# Side-chain swaps in a minibinder against a Clostridium ABC system protein

The target is the middle component of a three component ABC system from Clostridium.

Target sequence: MINYIYNNEAMGVVAIYSVIKELEEIEYCKAMLILPLMLNDKLIKFLGRANTKVRGIEELIIKKGQTLTNFNEFYLEMLPISINSLIILNEMKVIEIENGIIRIIKKEIKFDLDVSKRTNSMLKSVKGICEILKMQSESLYLQLRVIL

Starting binder sequence: MSRPYESREELDADVREAREEALEHLAELDIFSPEQIQLILDRLEAFMEASYENGLSVEEYIRYILR

Backbone model:
């Protein structure tokens, strides 16, 4: 296999950090949802619009359920990258992970300078992603049809 | 890490710690084979080593990759 999965952990670190920085605290199981949501180009394009205000997962499913058709498969694919990204953030002393809870430690990290337009577009979705993640974990998993 | 690793020994210590912690999380999920876990841990290690080999902190390496 020559096709190395280029920059997945780097993208994962940036995406996960941007959400945890906003929420300040998140359950570990919710953090596993960040990448499969933020690496979905159609979803991120929708959530990044200036006039888009989605108040939770239920409204997202009504408006953009089509983008979530294969979510469980993508979720499982992203789990290794999500875990490695969290470990990298923990090693950087940017977050702490304890008893299933992730807490932000450092909010001053700047990943936004000199990064690609693709990365910047993904980051415009952060507030929308945070609104979706405010729902209780059990409800989120049920609505997204995630099977652990 | 806000600064580049200053020695191979410093890198190696952090890699060992990172691999041990990642292993705990991956094993707890109980959905990965031992072979899959090894590949995932090797990717984590390769990422950290690449930052060191380029003389970059992990933060700098992330920005470099995402240009």

All structures here are computer models, and every effect on binding is predicted from them rather than measured.

## Around target Ile88 and Phe111

Upon M48Y+E59I, the complex is predicted to form more readily than with the starting binder. Binder Met48, on helix 2, has no lasting partner, whereas Tyr48 rests against target Ile88. On helix 3, Ile59 keeps the glutamate's contact with target Ile109 and adds Phe111, while binder Arg63 reaches target Leu113. Both swaps plausibly cover nonpolar surface better, though their shares cannot be separated. This design becomes the parent sequence.

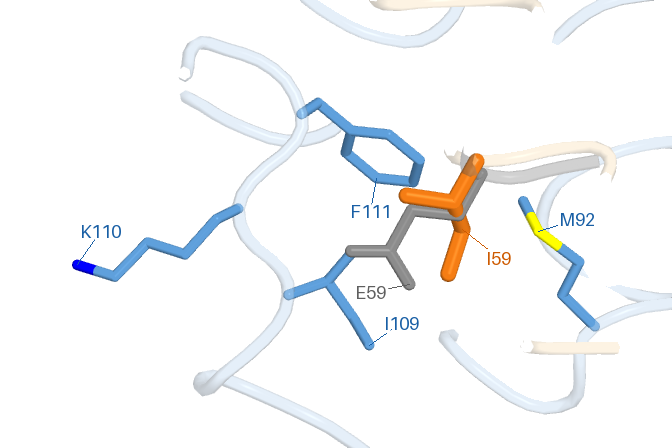
E59I beside target Ile109 and Phe111, with the old side chain gray, the new one orange and target residues blue. These views use one predicted model apiece and draw its polar contacts as dashes; the text goes by what most predictions agree on, which may be fewer bonds.

A18S+I62L leaves a far weaker predicted binder. In the parent sequence, binder Ala18 only grazes target Ile87 and Glu91, while Ile62 sits against target Ala10, Val13 and Phe111. The variant cannot be placed reliably, so its contacts are unknown. Leucine's different branching may fit this patch poorly, but the serine could also be responsible. Neither swap is kept.

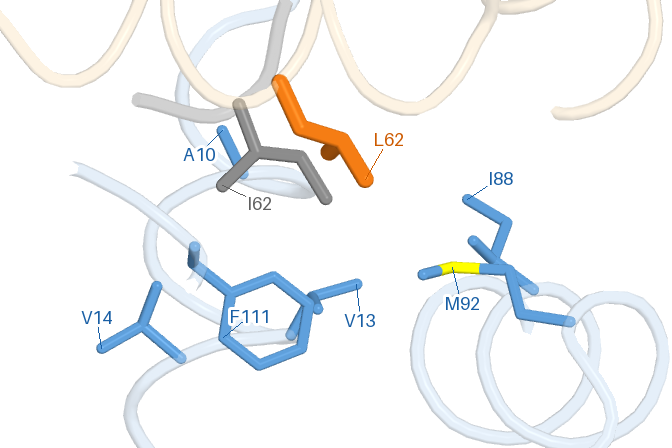
I62L among target Ala10, Val13 and Phe111.

## Helix 1 and target Leu79 to Glu91

In the L26Y+L29F+I40F+Y61W variant, predicted recognition of the target improves over the parent sequence. Binder Leu26 meets only target Ile83; Tyr26 also covers Pro80 and hydrogen bonds to its backbone and to Asn84. Where binder Leu29 hardly reaches the surface, Phe29 lies against target Tyr28, Met32, Leu79, Ile83 and Leu148. Binder Phe40 repeats the isoleucine's contacts, and Trp61 just brushes target Tyr6. The rings at 26 and 29 seem the likeliest contributors, although neither is tested alone. All four swaps enter the parent sequence.

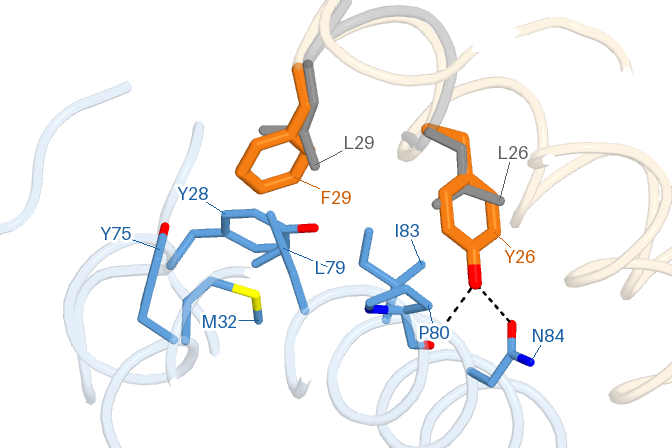
L29F and L26Y with target Tyr28, Met32, Leu79, Pro80, Ile83 and Asn84.

One would expect the A22W+L44Q variant to bind far more weakly than the parent sequence, which is retained. Before the swaps, binder Ala22 and Leu44 both touch target Ile87, and the leucine also meets target Asn84 and Ile88. Afterwards no dependable binding arrangement emerges. Tryptophan may crowd a space suited to a methyl group, and glutamine would bring a polar amide against nonpolar side chains.

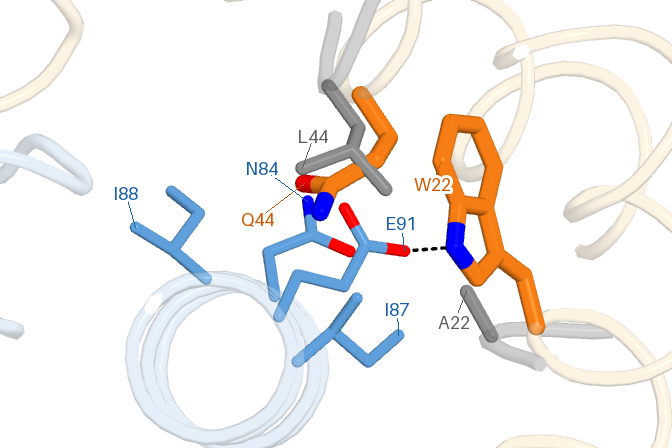
L44Q and A22W near target Asn84, Ile87 and Ile88.

With H25F+Y48Q, computed binding comes out weaker, and the swaps are dropped. Binder Phe25 keeps the histidine's packing against target Tyr28, Ile83, Ile87 and Ile97 but cannot hydrogen bond to Tyr28. Binder Gln48 gives up the tyrosine's contact with target Ile88 and its hydrogen bond to Glu91. Farther off, binder Leu66 loses some hold on target Val115 and Ser116. Any of these losses could matter.

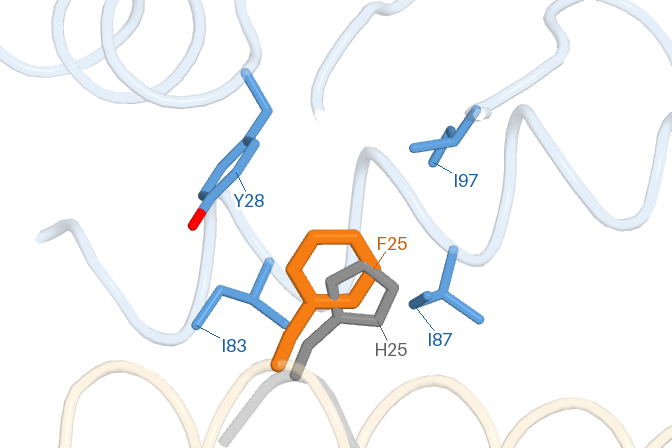
H25F against target Tyr28, Ile83, Ile87 and Ile97.

## The end of helix 3 and the face of helix 1

Upon I62F+R67K, the modelled complex forms much less readily. Binder Phe62 still meets target Ala10, Val13 and Phe111 and adds Ile88, while Lys67, like the arginine, only skims the target loop around Asp114. The contacts do not explain so large a drop; perhaps the ring fits awkwardly where isoleucine sits. The parent sequence stands.

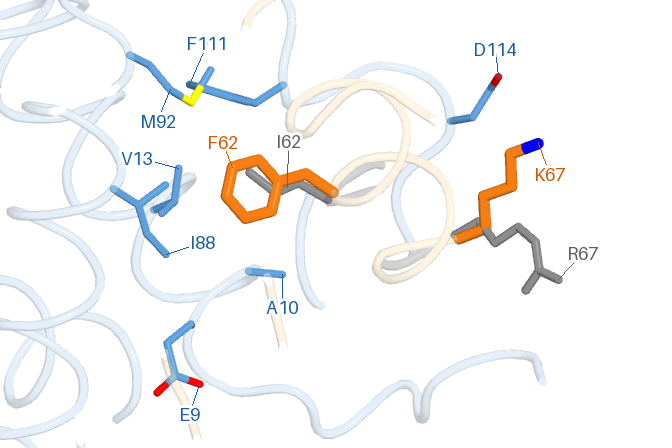
I62F and R67K with target Ala10, Val13, Ile88, Phe111 and Asp114.

E17D+A18G+F29Y+L66F makes for a weaker predicted binder and is set aside. Binder Tyr29 loses target Tyr28 and Met32, and Phe66 reaches target Leu113 but gives up Val115 and the leucine's backbone hydrogen bonds to Ser116. Binder Asp17 stays marginal. The binder's Gly18 gains a backbone hydrogen bond to target Glu91, though glycine tends to destabilize helices. The cost may be spread over several swaps.

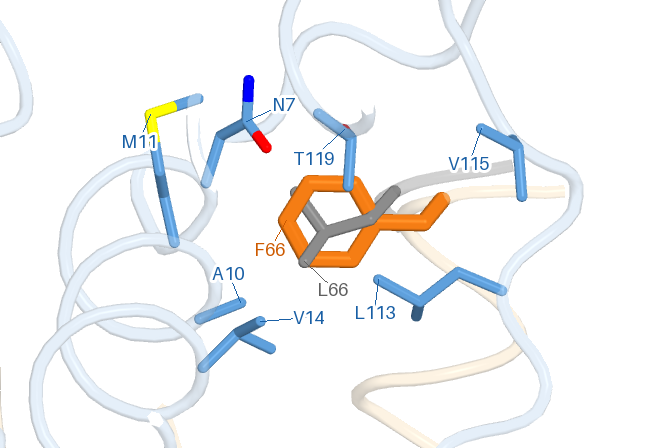
L66F beside target Ala10, Met11, Val14, Leu113 and Val115.

In the E21R+A22S+F40Q+L66Q variant, modelled recognition is far poorer than in the parent sequence, which carries on. Binder Arg21 and Ser22 ease off target Ile87, and the glutamate's hydrogen bond to target Asn90 disappears. Binder Gln40 keeps target Pro80 and Asn84, and Gln66 still lies against target Ala10, Met11, Val14 and Val115. Although these contacts survive, polar groups now face nonpolar surface, where shedding their water is probably costly.

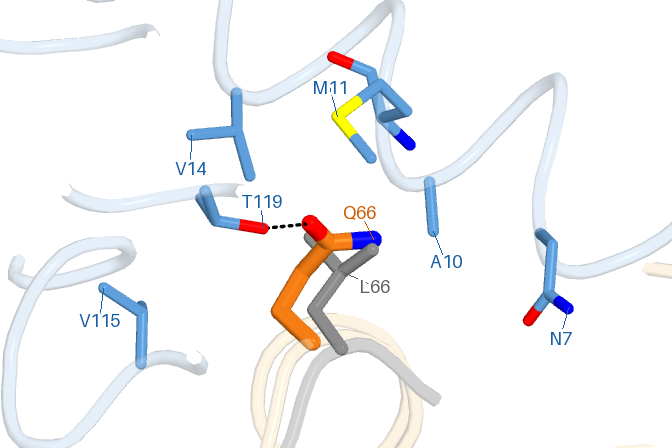
L66Q among target Ala10, Met11, Val14, Val115 and Thr119.

One would expect H25W+Y26W to bind more weakly than the parent sequence, so it goes no further. Binder Trp25 reaches target Met32 and Leu86 but loses Ile87 and the hydrogen bond to Tyr28. Binder Trp26 adds target Leu79 but lacks the tyrosine's hydrogen bonds to Pro80 and Asn84. Binder Phe29 also leaves target Tyr28 and Met32, suggesting that the larger rings displace a well-seated neighbor.

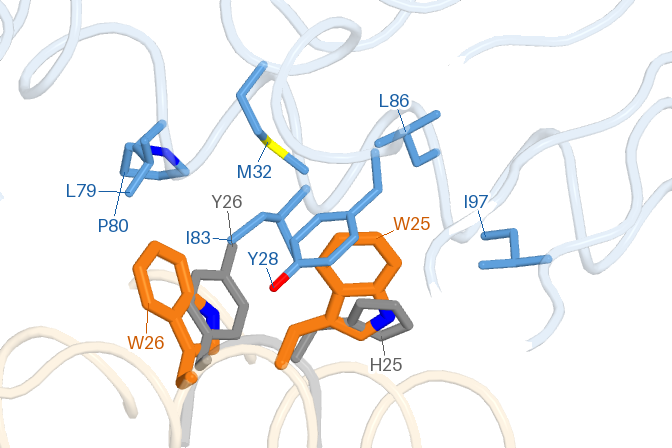
H25W and Y26W with target Tyr28, Met32, Leu79, Pro80 and Ile83.

## Helix 2 between target Glu9 and Asn84

With R43Q+L44F, predicted binding comes out weaker than for the parent sequence, and neither swap is adopted. Binder Arg43 forms a salt bridge with target Glu9, whereas Gln43 finds no stable partner. Binder Phe44 meets target Asn84, Ile87 and Ile88 just as the leucine does, but Tyr48 loses its hydrogen bond to target Glu91. Either the lost charge pair or the added bulk could contribute.

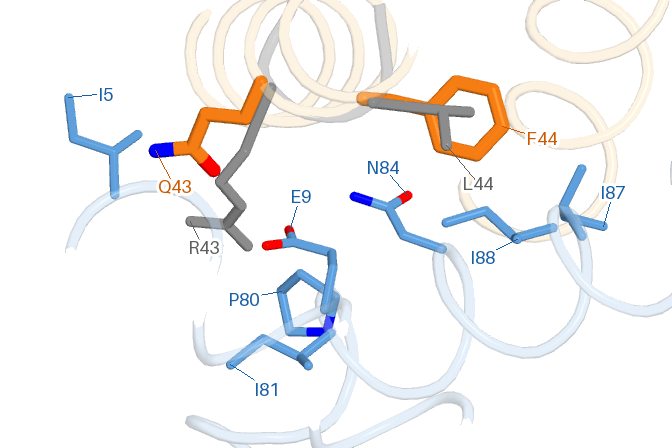
L44F and R43Q near target Glu9, Asn84, Ile87 and Ile88.

Upon E21Q+F32Y+F40Y+R43M, the complex is predicted to form less readily. Binder Met43 cannot make the salt bridge to target Glu9, and Tyr32 keeps target Pro80 but loses Leu79. Binder Tyr40 preserves the earlier contacts, and Gln21 adds a hydrogen bond to target Glu91 as binder Tyr48 loses its own. Binder Ile59 also slips off target Phe111. No single cause stands out, and the parent sequence is unchanged.

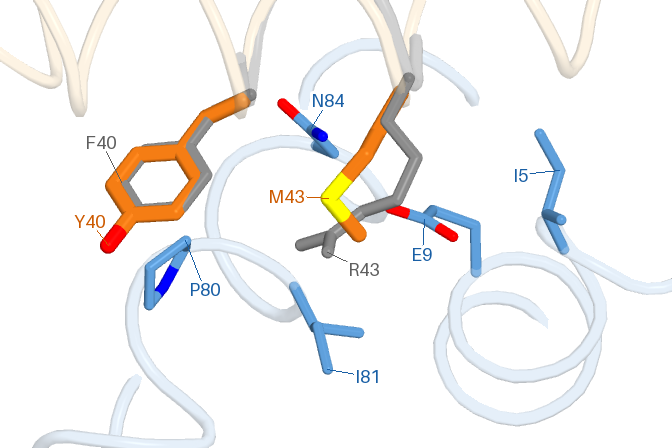
R43M and F40Y beside target Glu9, Pro80 and Asn84.

## Helix 3 along target Ala10 and the Phe111 loop

I59L+I62W leaves the binder much weaker in the prediction and is discarded. Binder Trp62 keeps the isoleucine's partners and extends to target Val14 and Ile109, while Leu59 moves from target Ile109 and Phe111 to Met92 and Val94. Binder Tyr48 comes off target Ile88. Leucine, phenylalanine and tryptophan at 62 all accompany large losses, suggesting a need for isoleucine's particular shape, though each comes with another swap.

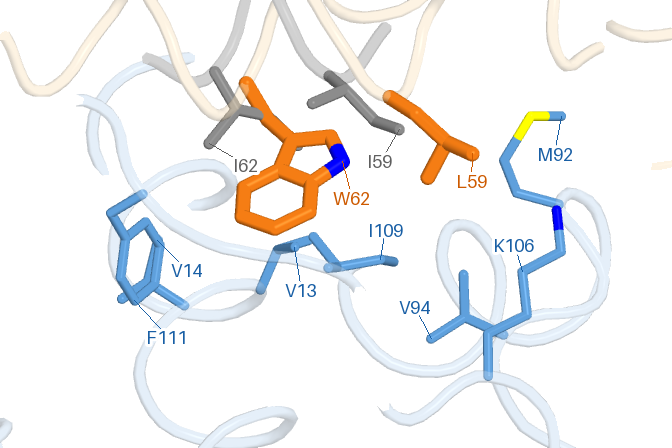
I62W and I59L among target Val13, Val14, Met92, Val94, Ile109 and Phe111.

In the E21V+I59N variant, predicted recognition is about equal to that of the parent sequence, which stays. Binder Val21 holds target Ile87 without the hydrogen bond to Asn90, and Asn59 keeps target Phe111 but not Ile109. The hydrogen bond from binder Tyr48 to target Glu91 also goes. These interactions appear dispensable, so losing that last bond is a doubtful explanation for earlier declines.

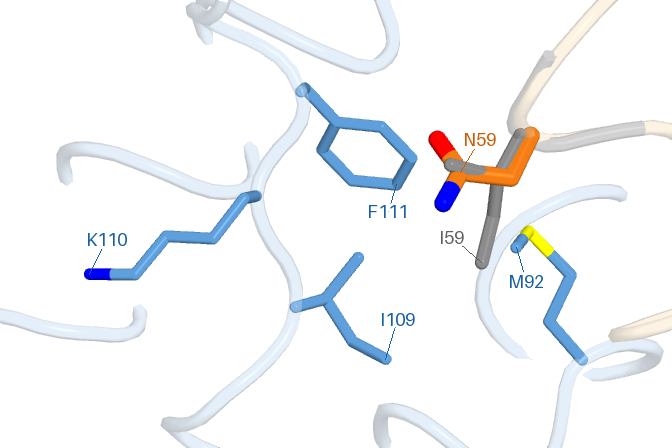
I59N next to target Ile109 and Phe111.

One would expect V15N+L66Y to bind much more weakly than the parent sequence, and it is not kept. Binder position 15 loses only a glancing contact with target Glu91, though asparagine may unsettle its helix. Binder Tyr66 stays on target Ala10, Met11 and Val14 and hydrogen bonds to the backbone of Asn7 and Met11, but releases Val115 and Ser116. As with phenylalanine, a ring here seems to cost the grip on that target loop.

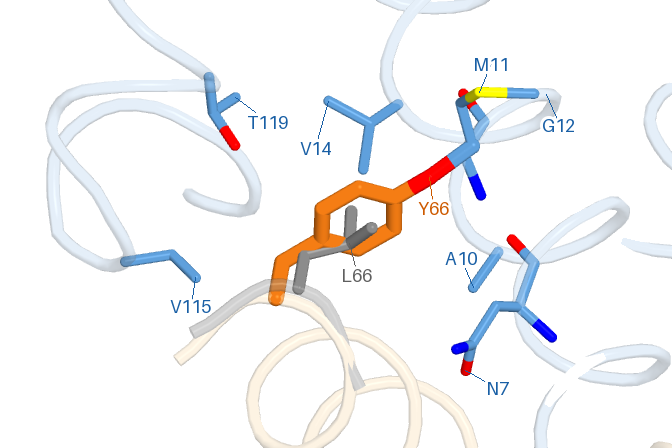
L66Y with target Asn7, Ala10, Met11, Val14 and Val115.

With R43T+I65N, computed binding comes out about level with the parent sequence, which remains in place. Binder Thr43 gives up the salt bridge to target Glu9, and Asn65 retains target Tyr6 while losing Asn7 and Ala10. The salt bridge therefore looks optional, shifting suspicion in R43Q+L44F toward the phenylalanine.

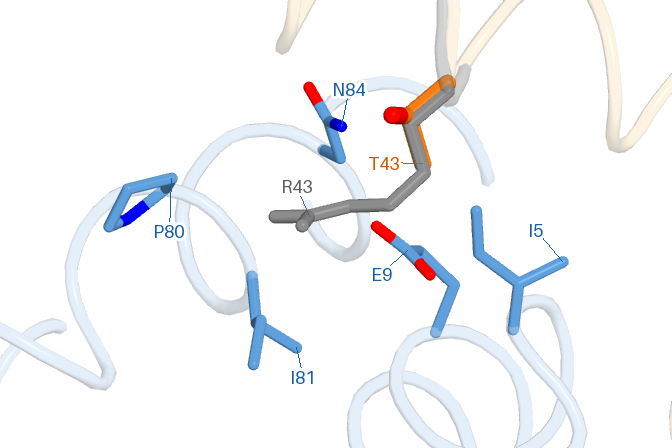
R43T near target Glu9 and Asn84.

## The aromatic cluster and its surroundings

Upon M1R+E17D+F29E+Y48K, the complex is expected to form far less readily, and the design is dropped. No trustworthy placement is found for it. In the parent sequence, binder Met1 and Glu17 are peripheral, but Phe29 fills the patch around target Met32, Leu79 and Ile83, and Tyr48 covers target Ile88. Putting charges at these nonpolar sites is the most plausible cause.

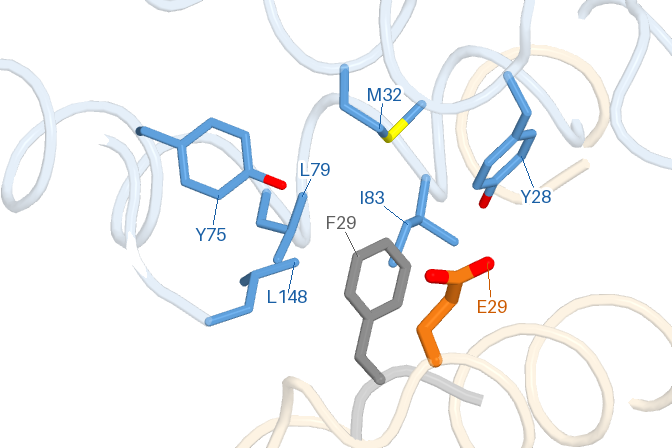
F29E laid onto the parent sequence's pose, with target Tyr28, Met32, Leu79, Ile83 and Leu148.

Y26L+F40I+Y48M+W61F yields a far weaker predicted binder and is not carried forward. Three of the swaps restore starting residues. Binder Leu26 retains only target Ile83, losing the hydrogen bonds to Pro80 and Asn84, and Met48 leaves target Ile88 and Glu91. Binder Ile40 matches the phenylalanine's contacts, and Phe61 loses only a faint touch on target Tyr6. This supports a role for the tyrosines without isolating either.

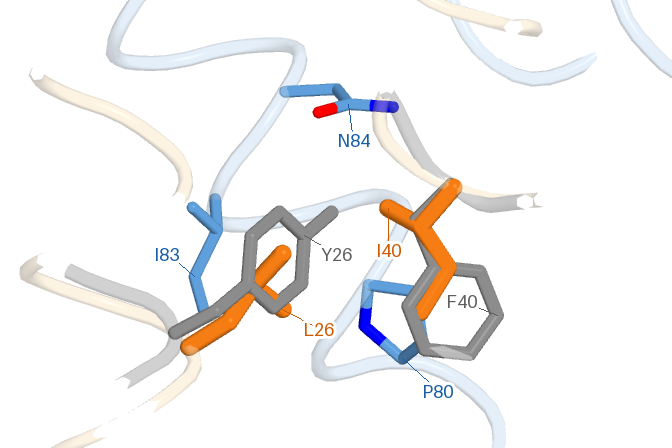
Y26L and F40I beside target Pro80, Ile83 and Asn84.

In the E21D+L44R variant, modelled recognition is much poorer, so the parent sequence holds. Binder Asp21 loses target Ile87 and scarcely reaches Asn90. Binder Arg44 keeps the leucine's neighbors but brings a charge beside target Ile87 and Ile88, and binder Tyr26 detaches from target Pro80. Since position 21 tolerates valine, the arginine seems the likelier problem, although valine does preserve the contact with target Ile87.

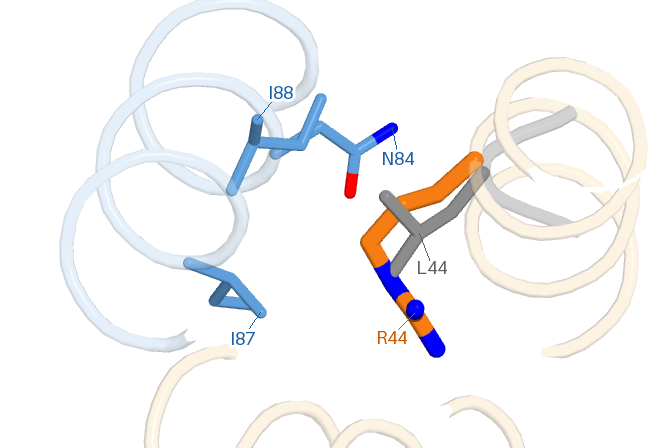
L44R against target Asn84, Ile87 and Ile88.

One would expect L23A+Y64R to bind about as tightly as the parent sequence. Neither binder position engages the target consistently, before or after, which probably explains the tolerance. Elsewhere, binder Arg67 gains a salt bridge to target Asp114, and binder Phe32 loses target Pro80. The swaps are not adopted.

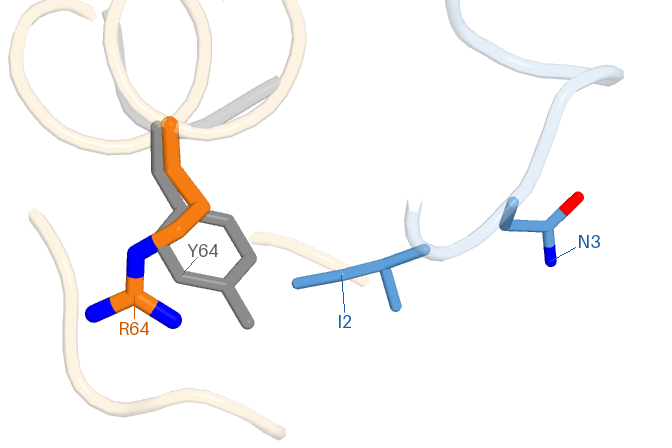
Y64R with target Ile2 and Asn3.

## The whole interface

The best design carries L26Y+L29F+I40F+Y48 and its companion swaps from the first design; written in full against the start, it is L26Y+L29F+I40F+M48Y+E59I+Y61W. It is predicted to bind far better than the starting binder, and its interface is modelled with confidence.

Final binder sequence: MSRPYESREELDADVREAREEALEHYAEFDIFSPEQIQLFLDRLEAFYEASYENGLSVIEWIRYILR

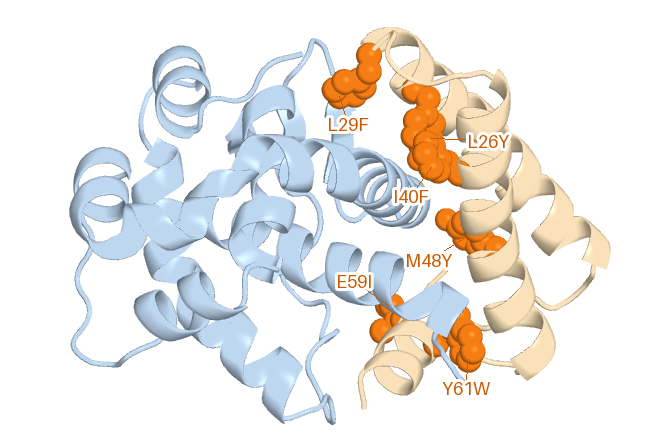
The final complex, with the target pale blue, the binder pale orange and side chains that differ from the start as orange spheres.

The predictions favor a binder that covers this target's nonpolar patches with closely fitted side chains, though every positional preference is inferred from grouped swaps. On helix 1, they favor Phe29 in the patch around target Met32 and Leu79, plus rings that both pack and hydrogen bond: binder Tyr26 at target Pro80 and Asn84, and binder His25 at target Tyr28. On helix 2, they favor Tyr48 over target Ile88.

Elsewhere, aliphatic side chains fare best: binder Ala22 and Leu44 around target Ile87, binder Ile62 against target Ala10, Val13 and Phe111, and binder Leu66 between target Met11 and Val115, with its backbone bonded to target Ser116. Binder positions 21, 23, 43, 59, 64 and 65 accept at least some substitutions at little predicted cost.

The predictions disfavor charges at binder positions 29, 44 and 48, glutamine at 44, 48 and 66, aromatic rings at 22, 44, 62 and 66, and paired tryptophans at 25 and 26. Larger side chains appear to help where the old one falls short of the target, and to hurt where it already fits.